Biochemist: The target is a phage XkdN-like protein from Clostridiaceae, with the sequence: MSKGKKLTLDDFRKKALQREKAKKLFTFIDVDGFGEIRFERPTDNEILRYMNECARAVKVDEKGNVTEQDLSITFEASKELVYVCCPFLQDRELREELDIKDPLDVVSKIFGINGTIEIASQIVEEFEGGKLTEQVVEDVKN

The starting nanobody is: EVQLVESGGGVVQPGGSLRLSCVASRIDYELLTTAWYRQTPGNQRDWLATITYGGLALYADSVKGRFTVSRDNAKNTVYLQMNSLRPEDTALYYCRDRLYDYWGQGTLVTVSS

In silico complex, binder last:
Amino acid sequence: MSKGKKLTLDDFRKKALQREKAKKLFTFIDVDGFGEIRFERPTDNEILRYMNECARAVKVDEKGNVTEQDLSITFEASKELVYVCCPFLQDRELREELDIKDPLDVVSKIFGINGTIEIASQIVEEFEGGKLTEQVVEDVKN
Amino acid sequence: EVQLVESGGGVVQPGGSLRLSCVASRIDYELLTTAWYRQTPGNQRDWLATITYGGLALYADSVKGRFTVSRDNAKNTVYLQMNSLRPEDTALYYCRDRLYDYWGQGTLVTVSS
Repeated sequence: MSKGKKLTLDDFRKKALQREKAKKLFTFIDVDGFGEIRFERPTDNEILRYMNECARAVKVDEKGNVTEQDLSITFEASKELVYVCCPFLQDRELREELDIKDPLDVVSKIFGINGTIEIASQIVEEFEGGKLTEQVVEDVKN
Repeated sequence: EVQLVESGGGVVQPGGSLRLSCVASRIDYELLTTAWYRQTPGNQRDWLATITYGGLALYADSVKGRFTVSRDNAKNTVYLQMNSLRPEDTALYYCRDRLYDYWGQGTLVTVSS
């Protein structure tokens, strides 16, 4: 199995430009009862905020075992990510028809707690290529 | 066990400005996603603005452009800057912790000549 060659600066520039041009700007996620809904790529800050807030939901012991999990934190972080990535949820008339005042509540009203958390996880998978913990483990194995 | 505390209310003339503050009653409680509401007698509380821990700010149409929600994480404080105040902005203003649904007691804002 050949290992990748060491890159020259010119090779790196070419690959970097190709990667930027190939960046997925949006995706479709199949949501039960709705079919495929368009989600737009989050900014780096939006993704990092989601990841950092999710990390705050979990406590681990010295052995790495989860000792505490606050799903309320995960749920709030998920609502934010889903909201910012989905223009359909940002529609004012939708919110008014649902009689919802705070726009973040539209997300949970439509998708529920588990649906919201799962959609947020899928957004990360579609744009960043997988779960943080699993990606780190896979990189170490490789 | 946690109560939010609003401050900064008062009497101001139309066109004036006020800045409201929201803090937690416990020093070890970090404010996360926080919202501002207001209420007039006999009416439901009206949502005004939400700021997430990460800084996403969302506004009701009635205050967009006049009110700004912000946070200073070093001080563990959320603010509502209210500009171009009108008599119809007269209300009791509340902050709310959306994560655990904690509320404050409110701070009164009166806009009158």

Structural biologist: Every structure and effect we discuss is a model's prediction, untested by experiment.

Biochemist: Numbering sequentially along each chain, what does the binder mutation L58I do?

Structural biologist: It is predicted to destabilize the complex severely. In CDR2, L58 rests against target Y83, P103 and L104, and with isoleucine the nanobody cannot be placed reliably. Both are hydrophobic, so shape is the likely problem: isoleucine branches closer to the backbone.

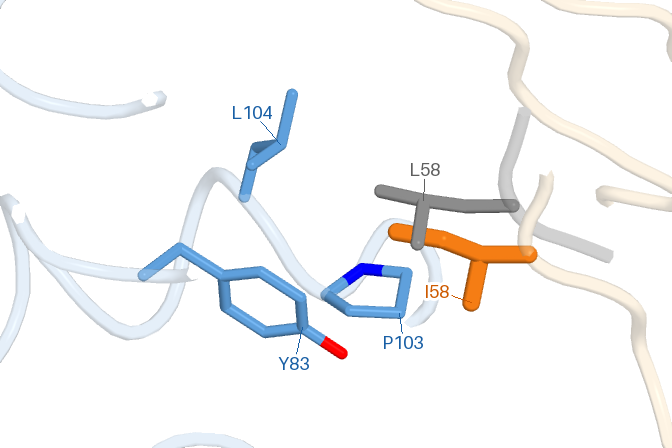
L58I is shown with the old side chain in gray, the new one in orange, and target Y83, P103 and L104 in blue. These views use one predicted model apiece and draw its polar contacts as dashes; some don't hold up in repeat predictions, and the text doesn't count them.

Biochemist: And T52N/L58I?

Structural biologist: Computed binding again drops sharply. T52, also in CDR2, lies against target E80 and hydrogen-bonds to it. There is no dependable pose to show what asparagine does, and since L58I is damaging alone, T52N cannot be judged.

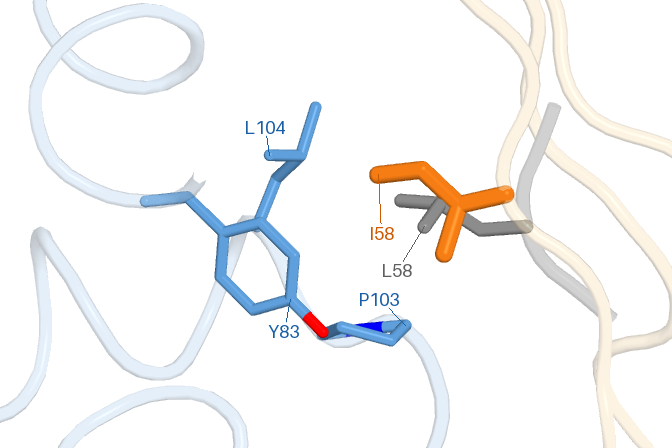
L58I is shown beside target Y83, P103 and L104.

Biochemist: What about T50D/L56V?

Structural biologist: The predicted effect is strongly negative, with no trustworthy pose. In the starting CDR2, T50 hydrogen-bonds to target D102, and L56 touches target Y83 and V84. Aspartate may repel D102 and valine may fall short of its partners, but the two effects cannot be separated.

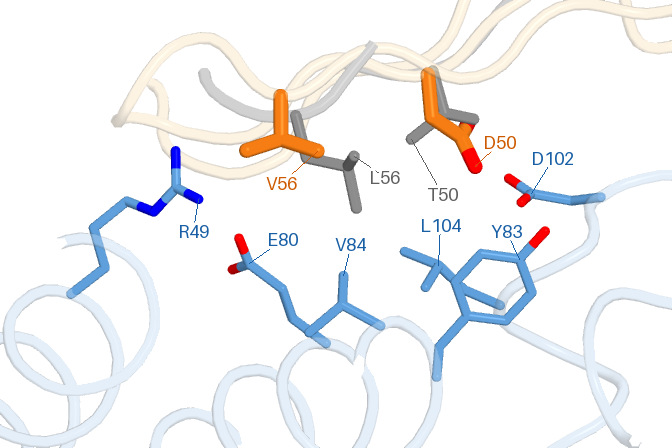
T50D/L56V is laid onto the earlier design's pose, near target E80, Y83, V84 and D102.

Biochemist: How does Y53R fare?

Structural biologist: Predicted binding is stronger, so this becomes the baseline. The CDR2 tyrosine only leans on target E53, whereas arginine forms a salt bridge with it. That attraction presumably outweighs lying against the target's positive R56. Elsewhere, binder L32 gains contact with target E76, and binder L99 shifts from E76 to target F75.

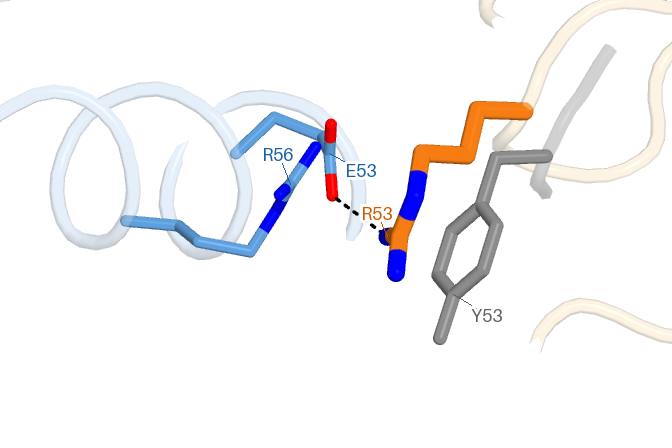
Y53R is shown with target E53 and R56.

Biochemist: What happens with L99G on that baseline?

Structural biologist: The modelled interface improves, and the mutation is kept. The CDR3 leucine sits against target S72 and F75, while glycine only grazes S72 and E76. However, binder Y100 gains a hydrogen bond to target D70 and contact with S72, and binder L56 picks up target Y83. A small, flexible residue may let the loop settle more comfortably.

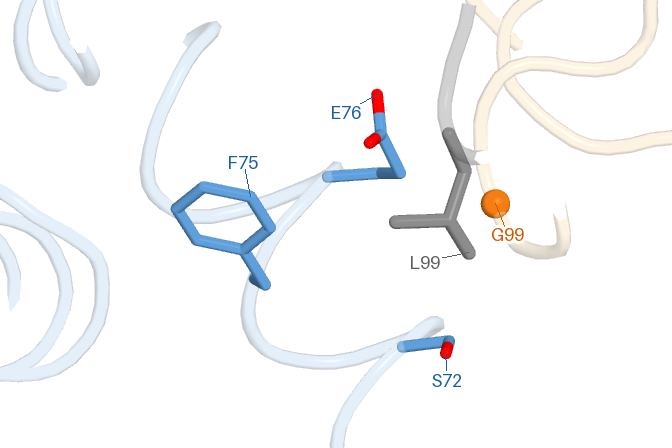
L99G is shown with target S72, F75 and E76.

Biochemist: And T33V?

Structural biologist: Computed binding goes down. T33 in CDR1 hydrogen-bonds to target E76. Valine is about the same size and still touches E76, but it has a methyl in place of the hydroxyl, so the missing bond is the likely cost. Threonine stays.

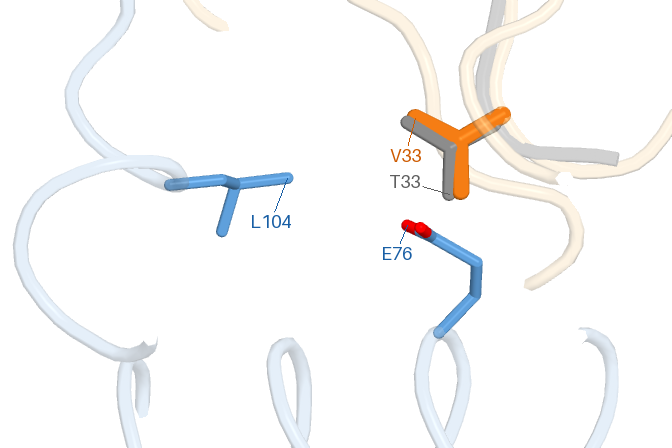
T33V is shown with target E76 and L104.

Biochemist: What does the candidate E30I/L58F/R98K do?

Structural biologist: It is predicted to stabilize the complex, and all three mutations enter the baseline. In CDR1, E30I trades a salt bridge with target R56 for a glancing contact. F58 meets the same target Y83, P103 and L104 as leucine, now with a broad aromatic ring, though binder L56 loses Y83. In CDR3, K98 keeps arginine's salt bridges to target D102 and D105 without its close approach to the target's positive K79. Fuller packing or less repulsion could explain the gain, but no single mutation can take the credit.

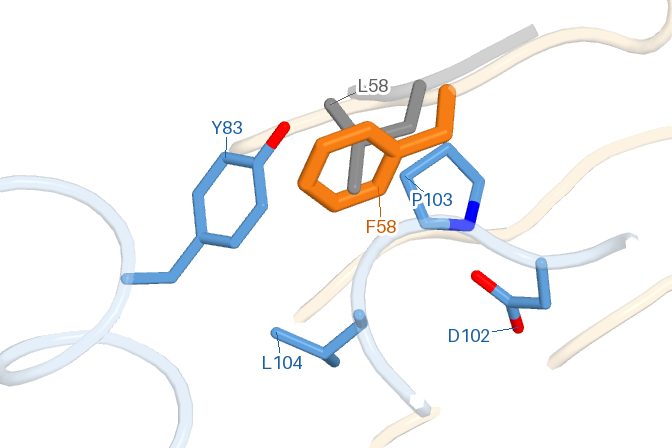
L58F is shown with target Y83, D102, P103 and L104.

Biochemist: How about T34V/G99P/D101N?

Structural biologist: Predicted binding is essentially unchanged, so the baseline stands. Binder positions 34 in CDR1 and 101 in CDR3 have no lasting target contact before or after. G99 has a backbone hydrogen bond to target S72 in this baseline, which proline exchanges for contact with target E76. Binder L32 also loses touch with both S72 and E76.

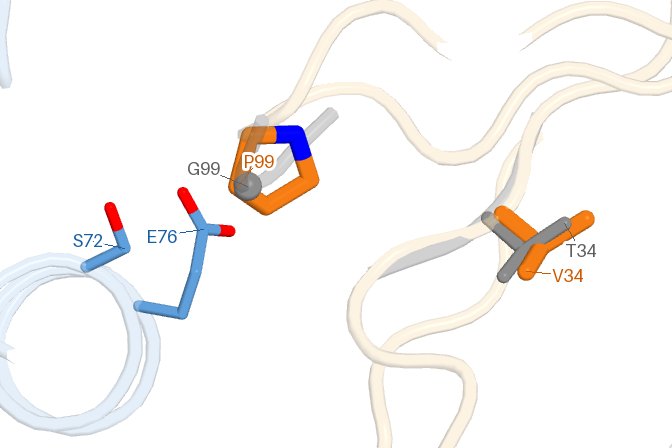
G99P and T34V are shown with target S72 and E76.

Biochemist: And L32I/R53W/G99K?

Structural biologist: The modelled interface deteriorates badly. L32 in CDR1 nestles against target S72, I73 and E76, whereas isoleucine merely brushes target E53 and R56. Tryptophan skims those same two residues and cannot keep the salt bridge to E53. K99 touches S72 but lacks glycine's backbone bond. Any of these losses could contribute.

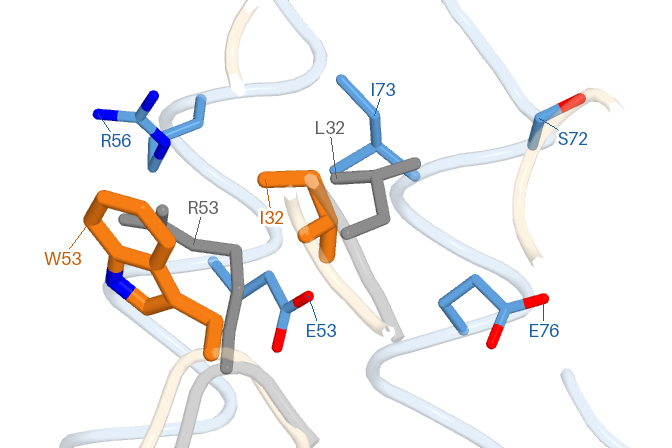
R53W and L32I are shown with target E53, R56, S72, I73 and E76.

Biochemist: What comes of F58L/K98S?

Structural biologist: Predicted binding is weaker. Leucine retains phenylalanine's partners, though with less surface to offer. Serine replaces lysine's salt bridges to target D102 and D105 with a hydrogen bond to target E76, while binder R96 pairs with D105. Losing a positive charge beside those aspartates is a plausible cause, but F58L may share the blame.

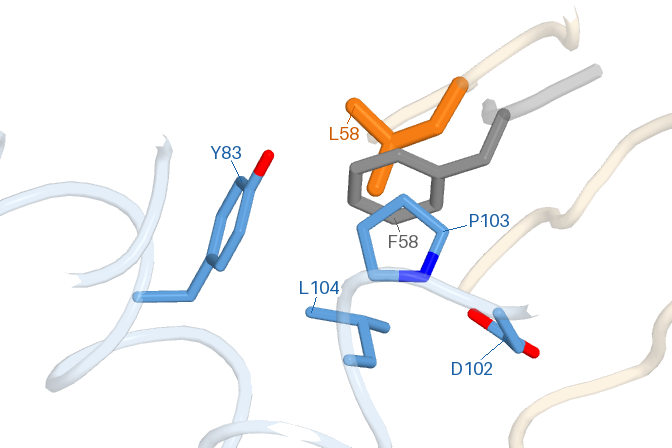
F58L is shown with target Y83, D102, P103 and L104.

Biochemist: What does A57Q do?

Structural biologist: The predicted effect is about neutral, and the mutation is not kept. Neither side chain at this CDR2 position engages the target consistently. The backbone of binder G54 gains a hydrogen bond to target E80, without evident benefit.

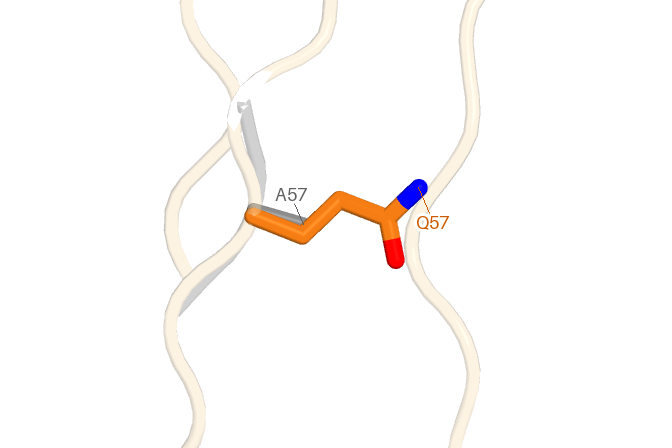
A57Q is shown with no target residue close enough to draw.

Biochemist: And T52P/F58L?

Structural biologist: Computed binding falls steeply. Proline touches target E80 and L104 but lacks the hydroxyl that lets threonine bond to E80. L58 keeps target P103 and loses Y83 and L104. Binder L56 moves from E80 to Y83, and the binder's G54 backbone bonds to E80. Proline may be reshaping CDR2, although this candidate does not isolate it.

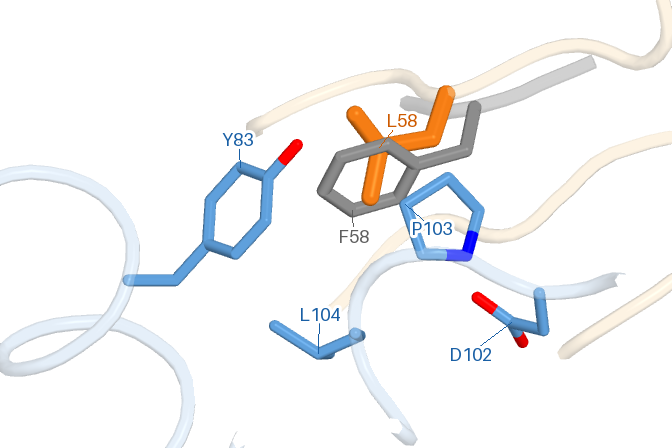
F58L is shown beside target Y83, D102, P103 and L104.

Biochemist: What about F58H?

Structural biologist: It is predicted to destabilize the complex greatly, and no reliable pose emerges. Histidine keeps a ring but is smaller and more polar than phenylalanine. Together with L58I, this suggests that target Y83, P103 and L104 need a partner both hydrophobic and suitably shaped.

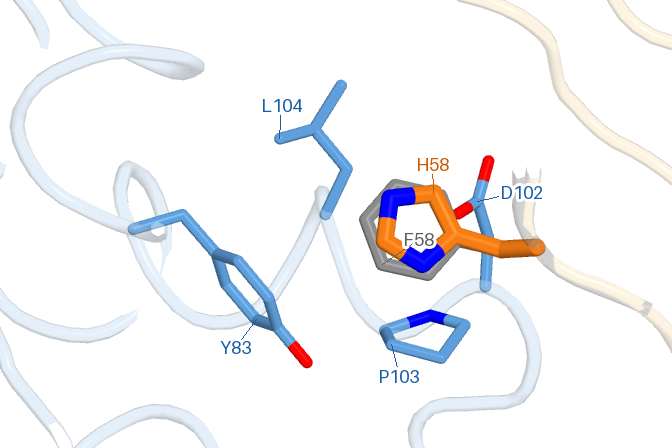
F58H is laid onto the earlier design's pose, beside target Y83, D102, P103 and L104.

Biochemist: How does L56F fare?

Structural biologist: Predicted binding is much weaker. The baseline's L56 lies against target E80, while phenylalanine contacts target V84 instead. The bulky ring may fit poorly along this helix, but that exchange alone does not explain so large a loss.

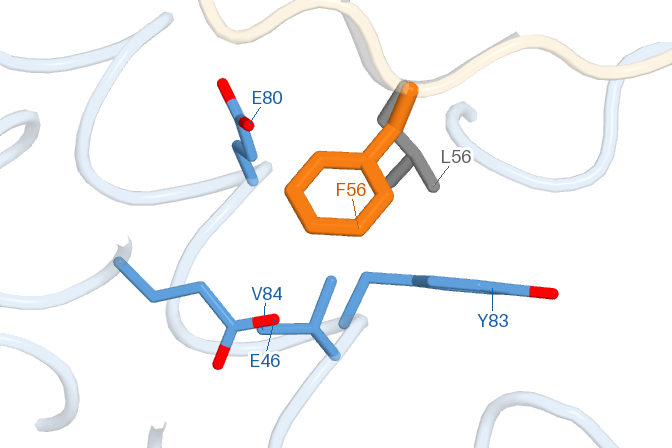
L56F is shown with target E46, E80, Y83 and V84.

Biochemist: And T34V/D101N?

Structural biologist: The predicted effect is positive, and both mutations are kept. Neither position holds a steady target contact before or after, so contacts do not explain the gain. The same pair gave no improvement when G99P accompanied it, which suggests that proline cancelled the benefit.

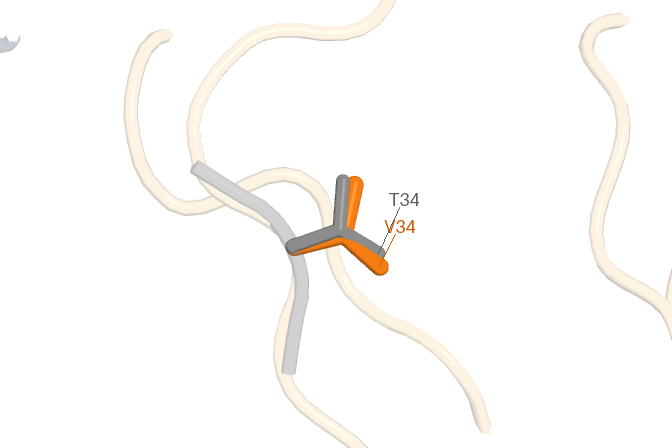
T34V is shown with no target residue close enough to draw.

Biochemist: Which design is best overall?

Structural biologist: The one carrying E30I/T34V/Y53R/L58F/R98K/L99G/D101N, which has a confidently modelled interface and far stronger predicted binding than the start. Its sequence is: EVQLVESGGGVVQPGGSLRLSCVASRIDYILLTVAWYRQTPGNQRDWLATITRGGLAFYADSVKGRFTVSRDNAKNTVYLQMNSLRPEDTALYYCRDKGYNYWGQGTLVTVSS

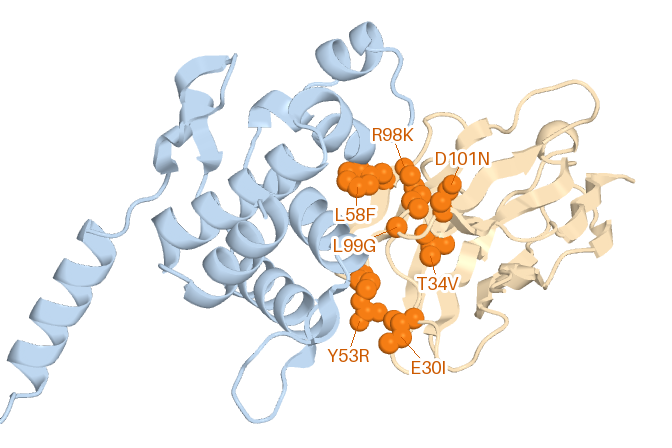
The whole final complex shows the target in pale blue, the binder in pale orange, and side chains that differ from the start as orange spheres.

Biochemist: So what does this target want from a binder?

Structural biologist: The predictions favor positive charges and hydrogen-bond donors facing its acidic residues. Binder R53 pairs with target E53, and binder K98 with target D102 and D105. The binder's T33, T50, T52 and Y100 hydrogen-bond to target E76, D102, E80 and D70, respectively. In the framework, D61 pairs with target R92 and W47 covers the target's K101 to P103 loop, though neither is varied here.

They also favor well-fitted hydrophobic side chains: phenylalanine at binder position 58 against target Y83, P103 and L104, leucine at 56 against target E80 and V84, and leucine at 32 against target S72, I73 and E76. At 99 they prefer glycine, whose backbone bonds to target S72.

The clearest things to avoid, judging from single mutations, are isoleucine or histidine at 58, phenylalanine at 56 and valine at 33. Aspartate at 50, proline at 52 and loss of the positive charge at 98 also look unfavorable, but appear only alongside other mutations.